Substitutions in a nanobody against the mRNA interferase RelE/StbE

Target, mRNA interferase RelE/StbE from Bacillota: MKKTHKIIIEKKAAKFLASQPPEQQKRLARAISQLPEGNVIPLKGYKSLYRLRVGDYRIIFTIKENELLILVLSIGNRGDVYKKL

Starting nanobody, numbered sequentially along the chain: QVQLQESGGGLVQAGGSLRVSCAASGRALSEYSVAWFRQAPGKEREFLAAMYGKGITHYGDSVRGRFTISRDYAKNSVDLQLDGLRPEDTAVYYCAAGGPGRFGFGDYQYAYWGQGTQVTVSS

Computed backbone of the complex, before any changes:
């Protein structure tokens, strides 16, 4: 049985997504829509932050399990995604 | 290639709720990024909310927590639930659609527009 989280992208992540080429927007959107599945690891030192890797992209998100909600906080390339945490 | 029609506008008291709906003909809205904007007299068009792909959503700061965007696949519509309405929410509400990879906050990023539905909130 597949559980589906509601996914909200926050302003910073939405701006990055909108700035990407159309093919990358589709690729990123597909990967985000499958969260929390994918190449995901918890971020060390943070209780509820996770990173999804999609090629050279990194997607920082948090999960609110009691609401079945994922908030996508930041999207960026490799090291850039961490600069504004 | 897609034609959009908004409905559900009307007159409501402050604190009340309305649901506006954006129905499409020609193509499935699930193939598009869909956004809601509004425009009050004398003001610039304001981004309210967008849905990209199968349910990734984003909300403008002024409506976060009060408005909820959702997709109804059976009706081929994208709806905006307007809760906690205030007189300053009075505007024409527009639905807009862009193709894959056309997500954004600016009206210039959306190719297809409905004619709008009037929402009036009395004090």
């Amino acid at each position: 049985m597949k559980k589906t989280h509601k996914i909200i992208i926050e302003k910073k992540a939405a701006k990055f997504l909108a700035s990407q080429p159309p093919e990358q927007q589709k690729r990123l959107a597909r990967a985000i829509s499958q969260l929390p599945e994918g190449n995901v690891i918890p971020l060390k030192g943070y209780k509820s932050l996770y990173r999804l890797r999609v090629g050279d992209y990194r997607i920082i998100f948090t999960i609110k399990e009691n609401e079945l909600l994922i908030l996508v906080l930041s999207i960026g390339n490799r090291g850039d995604v961490y600069k504004k945490l | 290639q897609v034609q959009l029609q908004e409905s559900g506008g009307g007159l409501v008291q402050a604190g009340g709720s309305l649901r506006v709906s954006c129905a499409a003909s020609g193509r499935a809205l699930s193939e598009y990024s869909v956004a809601w904007f509004r425009q009050a007299p004398g003001k610039e068009r304001e981004f309210l909310a967008a849905m990209y792909g199968k349910g990734i959503t984003h909300y403008g700061d002024s409506v976060r927590g009060r408005f909820t965007i959702s997709r109804d696949y059976a009706k081929n519509s994208v709806d905006l639930q307007l809760d906690g309405l205030r007189p300053e929410d009075t505007a024409v509400y527009y639905c807009a659609a862009g193709g894959p990879g056309r997500f954004g906050f600016g009206d210039y990023q959306y190719a297809y527009w409905g004619q709008g539905t009037q929402v009036t909130v009395s004090s």

All structures and binding effects here are predictions from modelled complexes, not measurements.

Step 1. The Y52→R, G55→A, Y59→P variant is predicted to bind far worse than the starting design, which stays the reference. In the binder's CDR2, Y52 lies against target Q25 and A29, G55 grazes I7, and Y59 covers I8. The variant finds no reliable placement, possibly because both rings are lost and proline constrains the backbone.

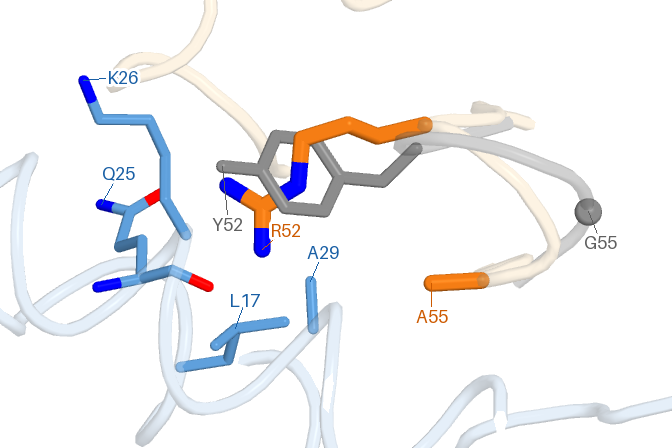
Y52→R and G55→A overlaid on the reference pose near target Q25 and A29, with old side chains gray, new ones orange and target residues blue. Here and below, any dashes link polar atoms that lie close in one sampled model; some don't hold up in repeat predictions, and the text doesn't count them.

Step 2. For the binder carrying I56→E, P100→I and F105→Y, predicted association is strongly disfavored relative to the reference, and no dependable pose emerges. Binder I56 normally nestles among target I7, I9, A29 and I32, while in CDR3, P100 meets K26 and F105 meets A14 and K15. Burying a carboxylate in the nonpolar patch around position 56 is a likely cost.

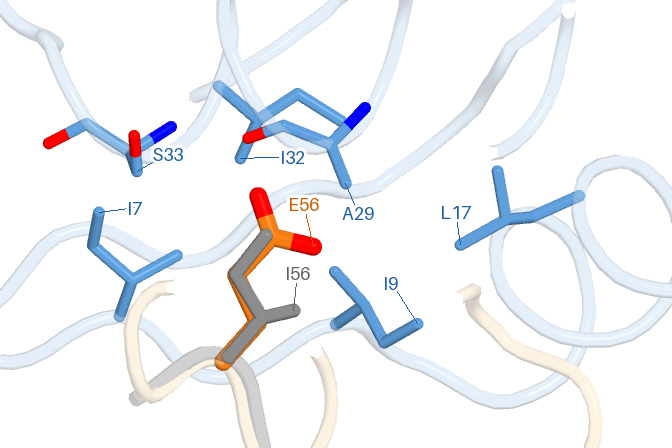
I56→E overlaid on the reference pose among target I7, I9, A29 and I32.

Step 3. I56→W, H58→Q and F103→W versus the reference: much weaker in the prediction, with no settled binding mode. Binder H58 had hydrogen-bonded to the target's I9 backbone and touched E10, K11 and A14, while F103 rested on A14. Tryptophan preserves hydrophobicity at 56 and 103 but may be too bulky.

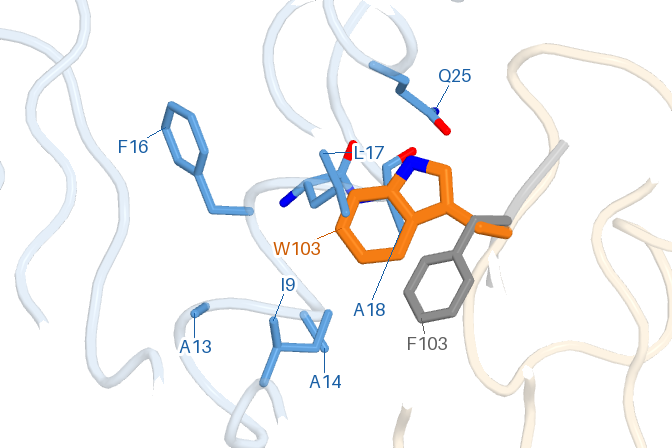
F103→W overlaid on the reference pose near target A14, L17 and A18.

Step 4. On modelling, Y52→G, G55→D and R102→T seem to hurt binding badly, leaving the pose uncertain. Binder G55 and R102 only skim target I7 and Q25, respectively, so removing the Y52 ring from Q25 and A29 is the most evident loss.

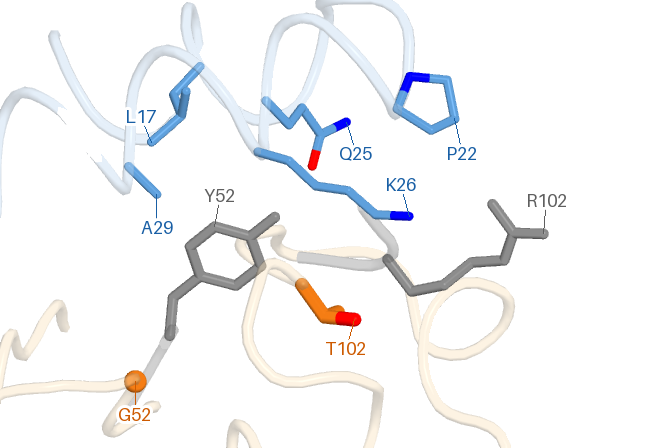
Y52→G and R102→T near target Q25 and A29.

Step 5. The Y52→F, G101→Q, F105→W variant is predicted to bind far worse and has no convincing pose. Binder G101 had hydrogen-bonded through its backbone to target Q25. Deleting the hydroxyl at 52, adding a side chain at 101 or enlarging the ring beside target A14 and K15 could each contribute.

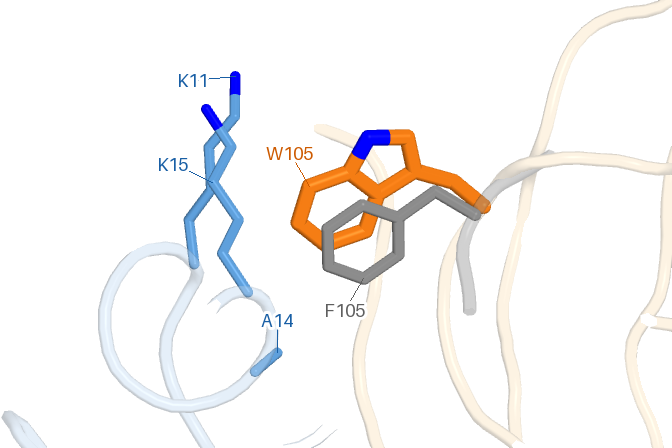
F105→W overlaid on the reference pose beside target K11, A14 and K15.

Step 6. With K54→G, T57→I and R102→H, predicted association is favored, and this variant becomes the reference. Binder position 57 pairs backbone to backbone with I7 and I9 of a target strand. Isoleucine keeps that pairing and trades threonine's extra hydrogen bond to I7 for packing against K6 and I8, plausibly a good exchange for a branched residue suited to strands. G54 now brushes target S33, H102 still skims Q25, and P100 loses its contact with K26.

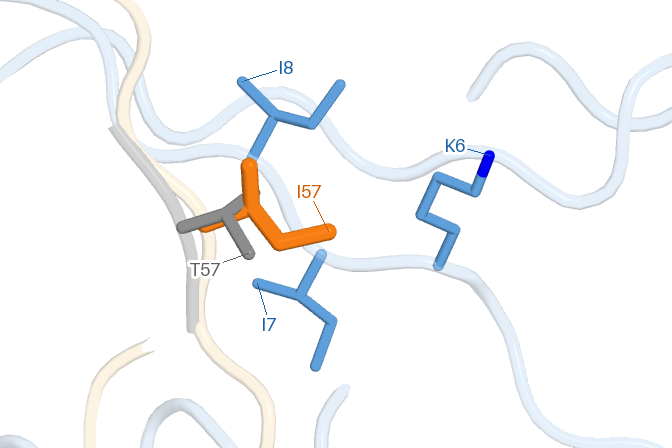
T57→I beside target K6, I7 and I8.

Step 7. I57→T and H58→E versus the reference: far weaker as modelled, with no trustworthy placement. Threonine offers less nonpolar surface to target K6 and I8. Glutamate replaces a ring that lay against target I9, K11 and A14, and it cannot normally donate histidine's hydrogen bond to the I9 backbone.

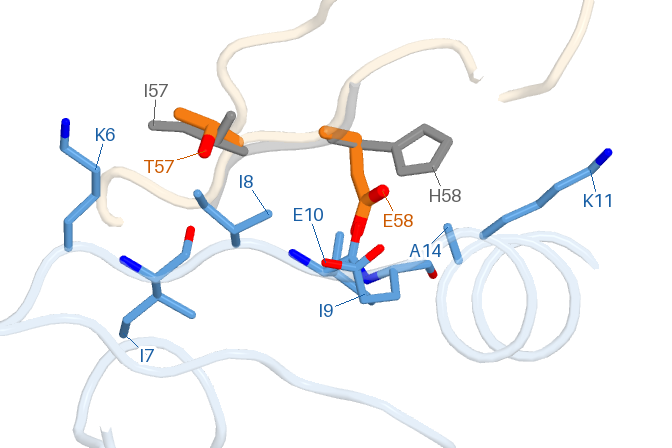
H58→E and I57→T overlaid on the reference pose along target K6 to K11 and A14.

Step 8. In the prediction, H58→Y and G101→Y seem to help binding, and both pass into a new reference. Binder Y58 gives up the hydrogen bond to target I9 but lies across I9, E10, K11 and A14. Y101 rests on K26 and A29 of a target helix, where glycine had only glanced off Q25 and K26. Broader ring contact at either site may explain the gain.

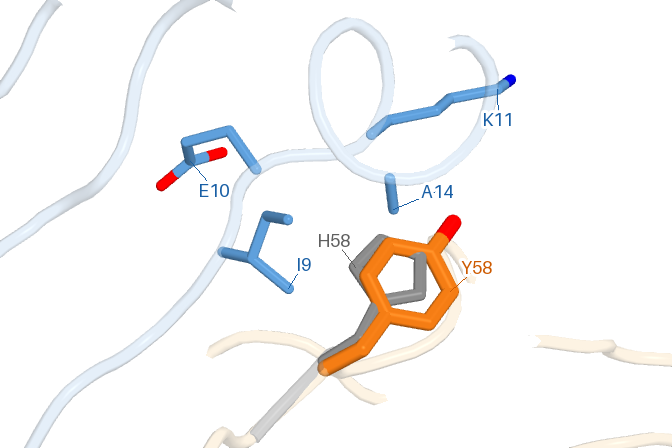
H58→Y against target I9, E10, K11 and A14.

Step 9. The I57→T, F105→Y, Y108→D variant is predicted to bind worse and is dropped. Binder T57 regains its hydrogen bond to target I7 but releases K6 and I8, while I56 gains contact with I7. Y105 merely grazes K15, whereas phenylalanine covered A14, K15 and A18. Position 108 stays clear of the target, so lost nonpolar contact is the likelier cause.

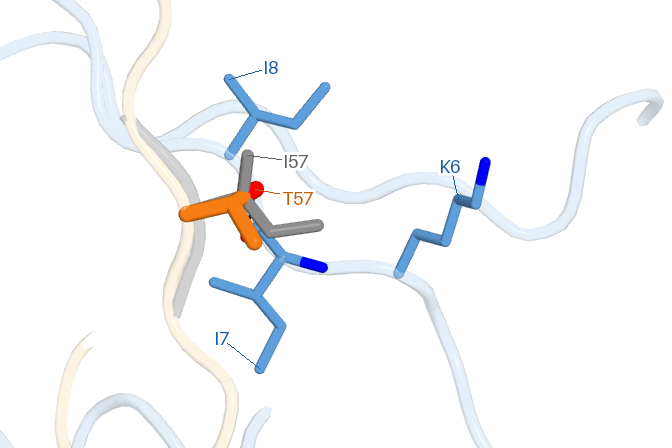
I57→T beside target K6, I7 and I8.

Step 10. For the binder carrying G53→A and G55→D, predicted association is about on par with the reference, which is retained. Position 53 has no lasting target contact with either residue, and D55 skims target I7 as glycine did. This edge of CDR2 apparently accommodates a methyl group and a negative charge.

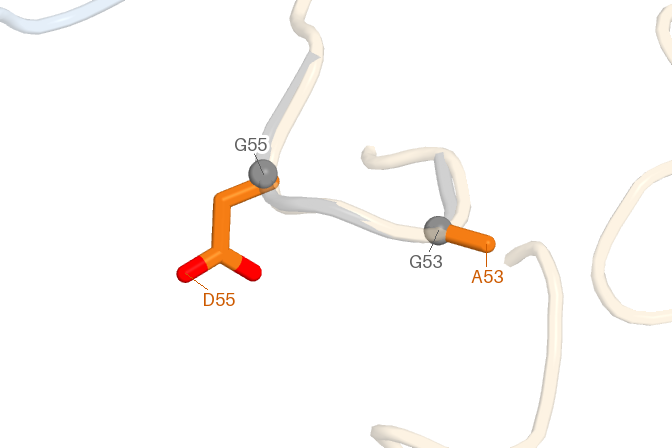
G55→D and G53→A, with no target residue near enough to be drawn.

Step 11. G54→R and Y59→Q versus the reference: weaker by prediction. Binder R54 makes only the faint contact with target S33 that glycine made, and Q59 lets go of I8. A flexible polar amide is probably a poor replacement for a ring over that isoleucine.

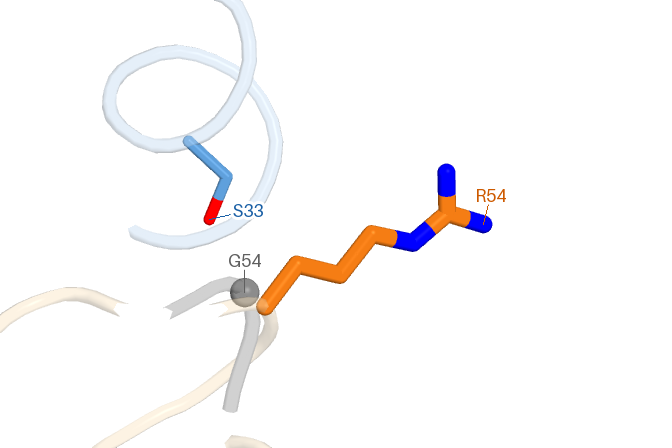
G54→R near target S33.

Step 12. As modelled, Y59→G and F105→L seem to hurt binding severely, and no clear pose results. Glycine removes the binder's ring from target I8. Leucine remains nonpolar but may lack the flat surface with which F105 spans A14, K15 and A18.

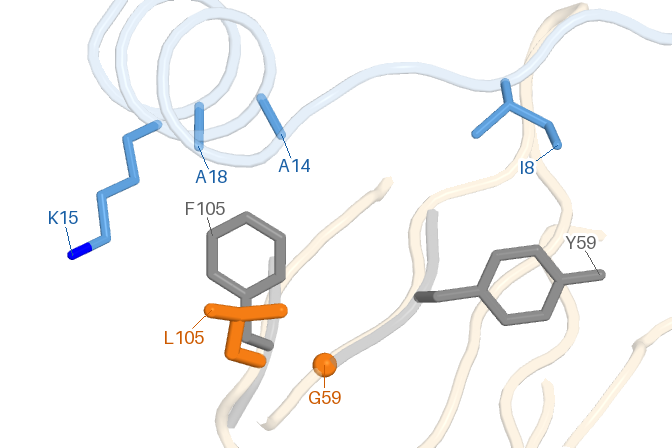
F105→L and Y59→G overlaid on the reference pose near target I8, A14, K15 and A18.

Step 13. The I56→M, I57→L, F103→E variant is predicted to bind far worse and cannot be placed reliably. In the current reference, binder F103 sits between target helices against L17, A18 and A29, with a backbone hydrogen bond to Q25. A charge seems ill suited there, and losing isoleucine's shape at 56 and 57 may also disturb the fit along the target strand.

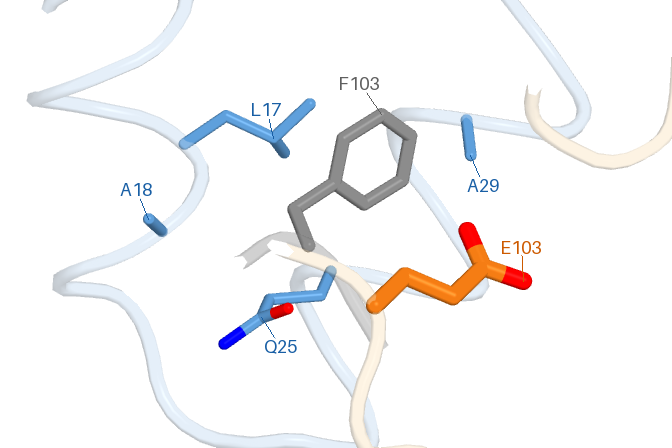
F103→E overlaid on the reference pose among target L17, A18, Q25 and A29.

Step 14. With G54→R, Y58→R and F103→L, predicted association is heavily disfavored and the pose is unresolved. Binder R58 would put a positive charge near target K11, and L103 offers less surface to L17, A18 and A29. Either could matter, as could losing glycine's flexibility at 54.

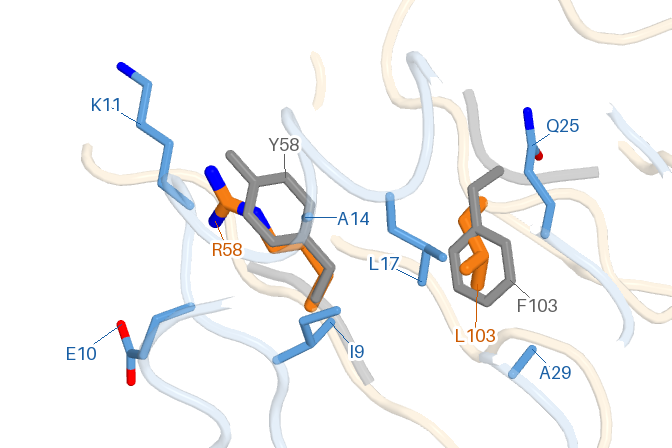
Y58→R and F103→L near target I9, K11, A14, L17 and A29.

Step 15. G54→S, G55→K and F103→Y versus the reference: much weaker in the model, despite new contacts. Binder K55 reaches target I7 and S33, hydrogen-bonding to the S33 backbone, and Y101 hydrogen-bonds to R30, while S54 leaves S33. Y103 touches L17, Q25 and A29 but loses A18 and the backbone hydrogen bond to Q25. Its hydroxyl may prevent proper seating in this largely nonpolar site.

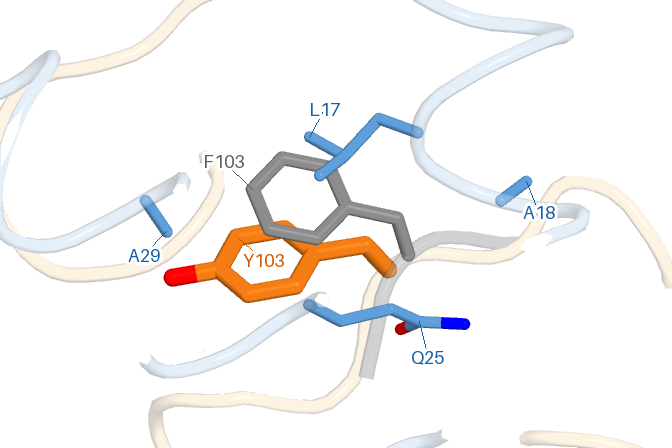
F103→Y among target L17, A18, Q25 and A29.

Step 16. In the prediction, I57→L, Y58→F and Y59→S seem to hurt binding greatly. Binder L57 keeps isoleucine's contacts, but F58 no longer reaches target E10, S59 leaves I8, and the pose moves. Backbone pairing survives, which suggests that it needs support from the neighboring side chains.

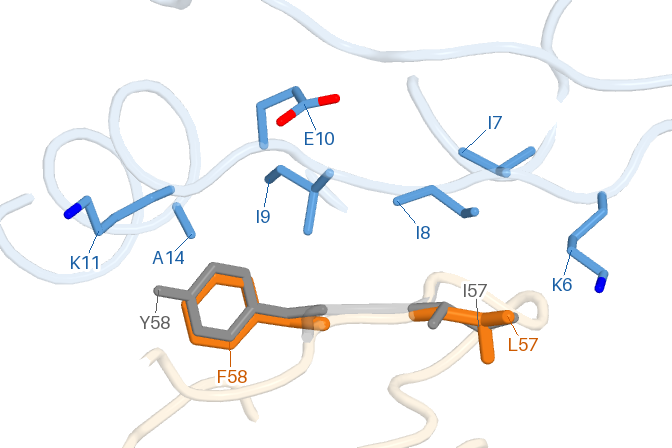
Y58→F and I57→L along target K6 to K11 and A14.

Step 17. The I57→T, H102→N, F105→S variant is predicted to bind far worse, without a well-defined pose. Binder H102 only brushed target Q25. The damage more probably comes from putting small polar residues against K6 and I8 on the strand and A14, K15 and A18 on the helix.

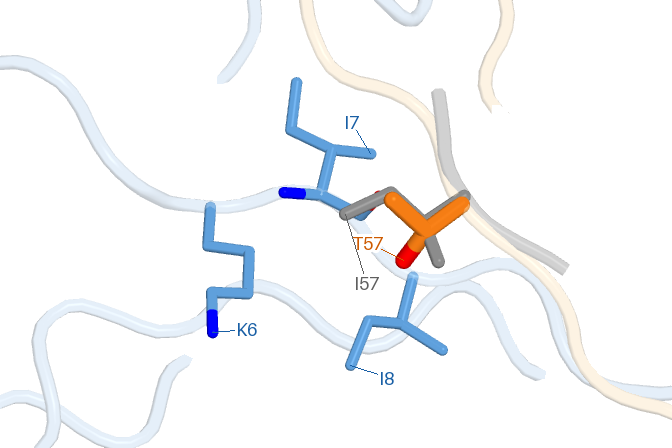
I57→T overlaid on the reference pose beside target K6, I7 and I8.

Step 18. For the binder carrying G55→L, Y59→F and F103→Y, predicted association is strongly disfavored, and no credible placement is found. Leucine adds bulk near target I7, and F59 retains a ring for I8 but lacks the hydroxyl. Y103 recurs from step 15, which adds to the suspicion against it without isolating its effect.

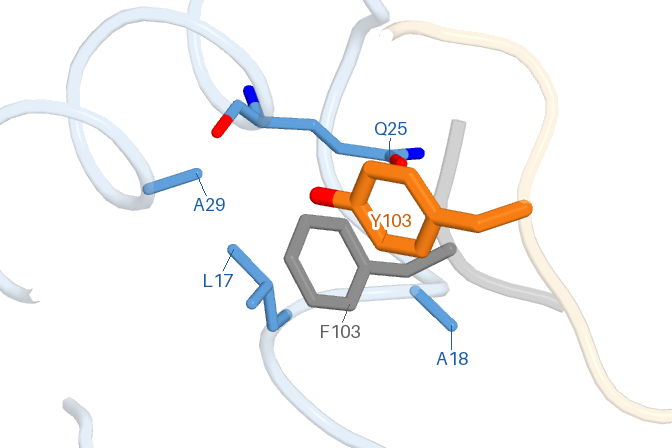
F103→Y overlaid on the reference pose among target L17, A18, Q25 and A29.

Step 19. A28→T, G55→D and G106→R versus the reference: stronger by prediction, and all are kept. Binder positions 28 in CDR1 and 106 in CDR3 make no persistent target contact before or after, and D55 still only grazes target I7. The contacts do not explain this gain.

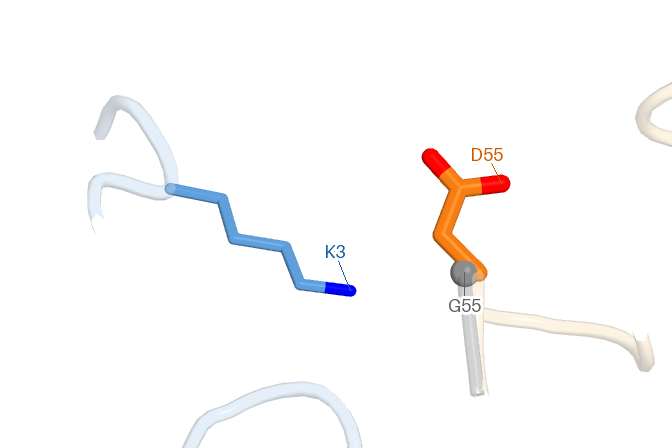
G55→D with target K3.

The step 19 variant is the best overall, with a confidently modelled interface and far better predicted binding than the start. It carries A28→T, K54→G, G55→D, T57→I, H58→Y, G101→Y, R102→H and G106→R.

Final sequence: QVQLQESGGGLVQAGGSLRVSCAASGRTLSEYSVAWFRQAPGKEREFLAAMYGGDIIYYGDSVRGRFTISRDYAKNSVDLQLDGLRPEDTAVYYCAAGGPYHFGFRDYQYAYWGQGTQVTVSS

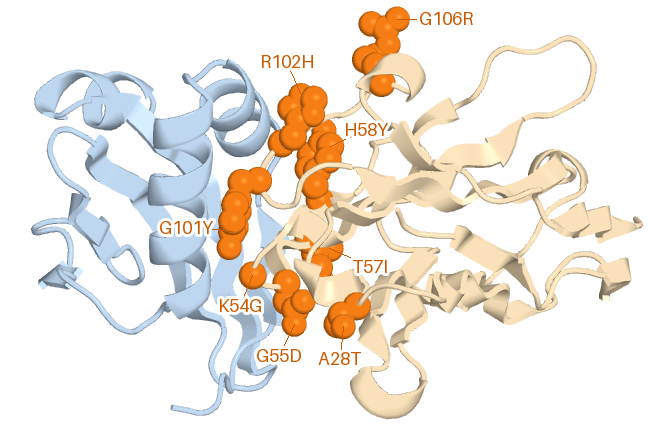
The final complex, with the target pale blue, the binder pale orange and side chains that differ from the start as orange spheres.

The predictions favor a binder that pairs with the target's strand and covers the adjoining helices with nonpolar side chains. In CDR2, this means I56 against target I9, A29 and I32; I57 pairing with the I7 and I9 backbone while covering K6 and I8; Y58 across I9 to K11 and A14; and Y59 over I8. In CDR3, it means Y101 along target K26, A29 and R30, F103 against L17, A18 and A29, and F105 on A14, K15 and A18. Framework D61 and R64, never varied, form salt bridges with target K11 and E10.

The predictions disfavor charged or small polar residues at these packing positions, tryptophan at 56, 103 or 105, tyrosine in place of either phenylalanine, and replacement of Y52 or Y59. Extra hydrogen bonds do not appear to compensate for lost packing. Because every step combines substitutions, each preference remains an inference about its position.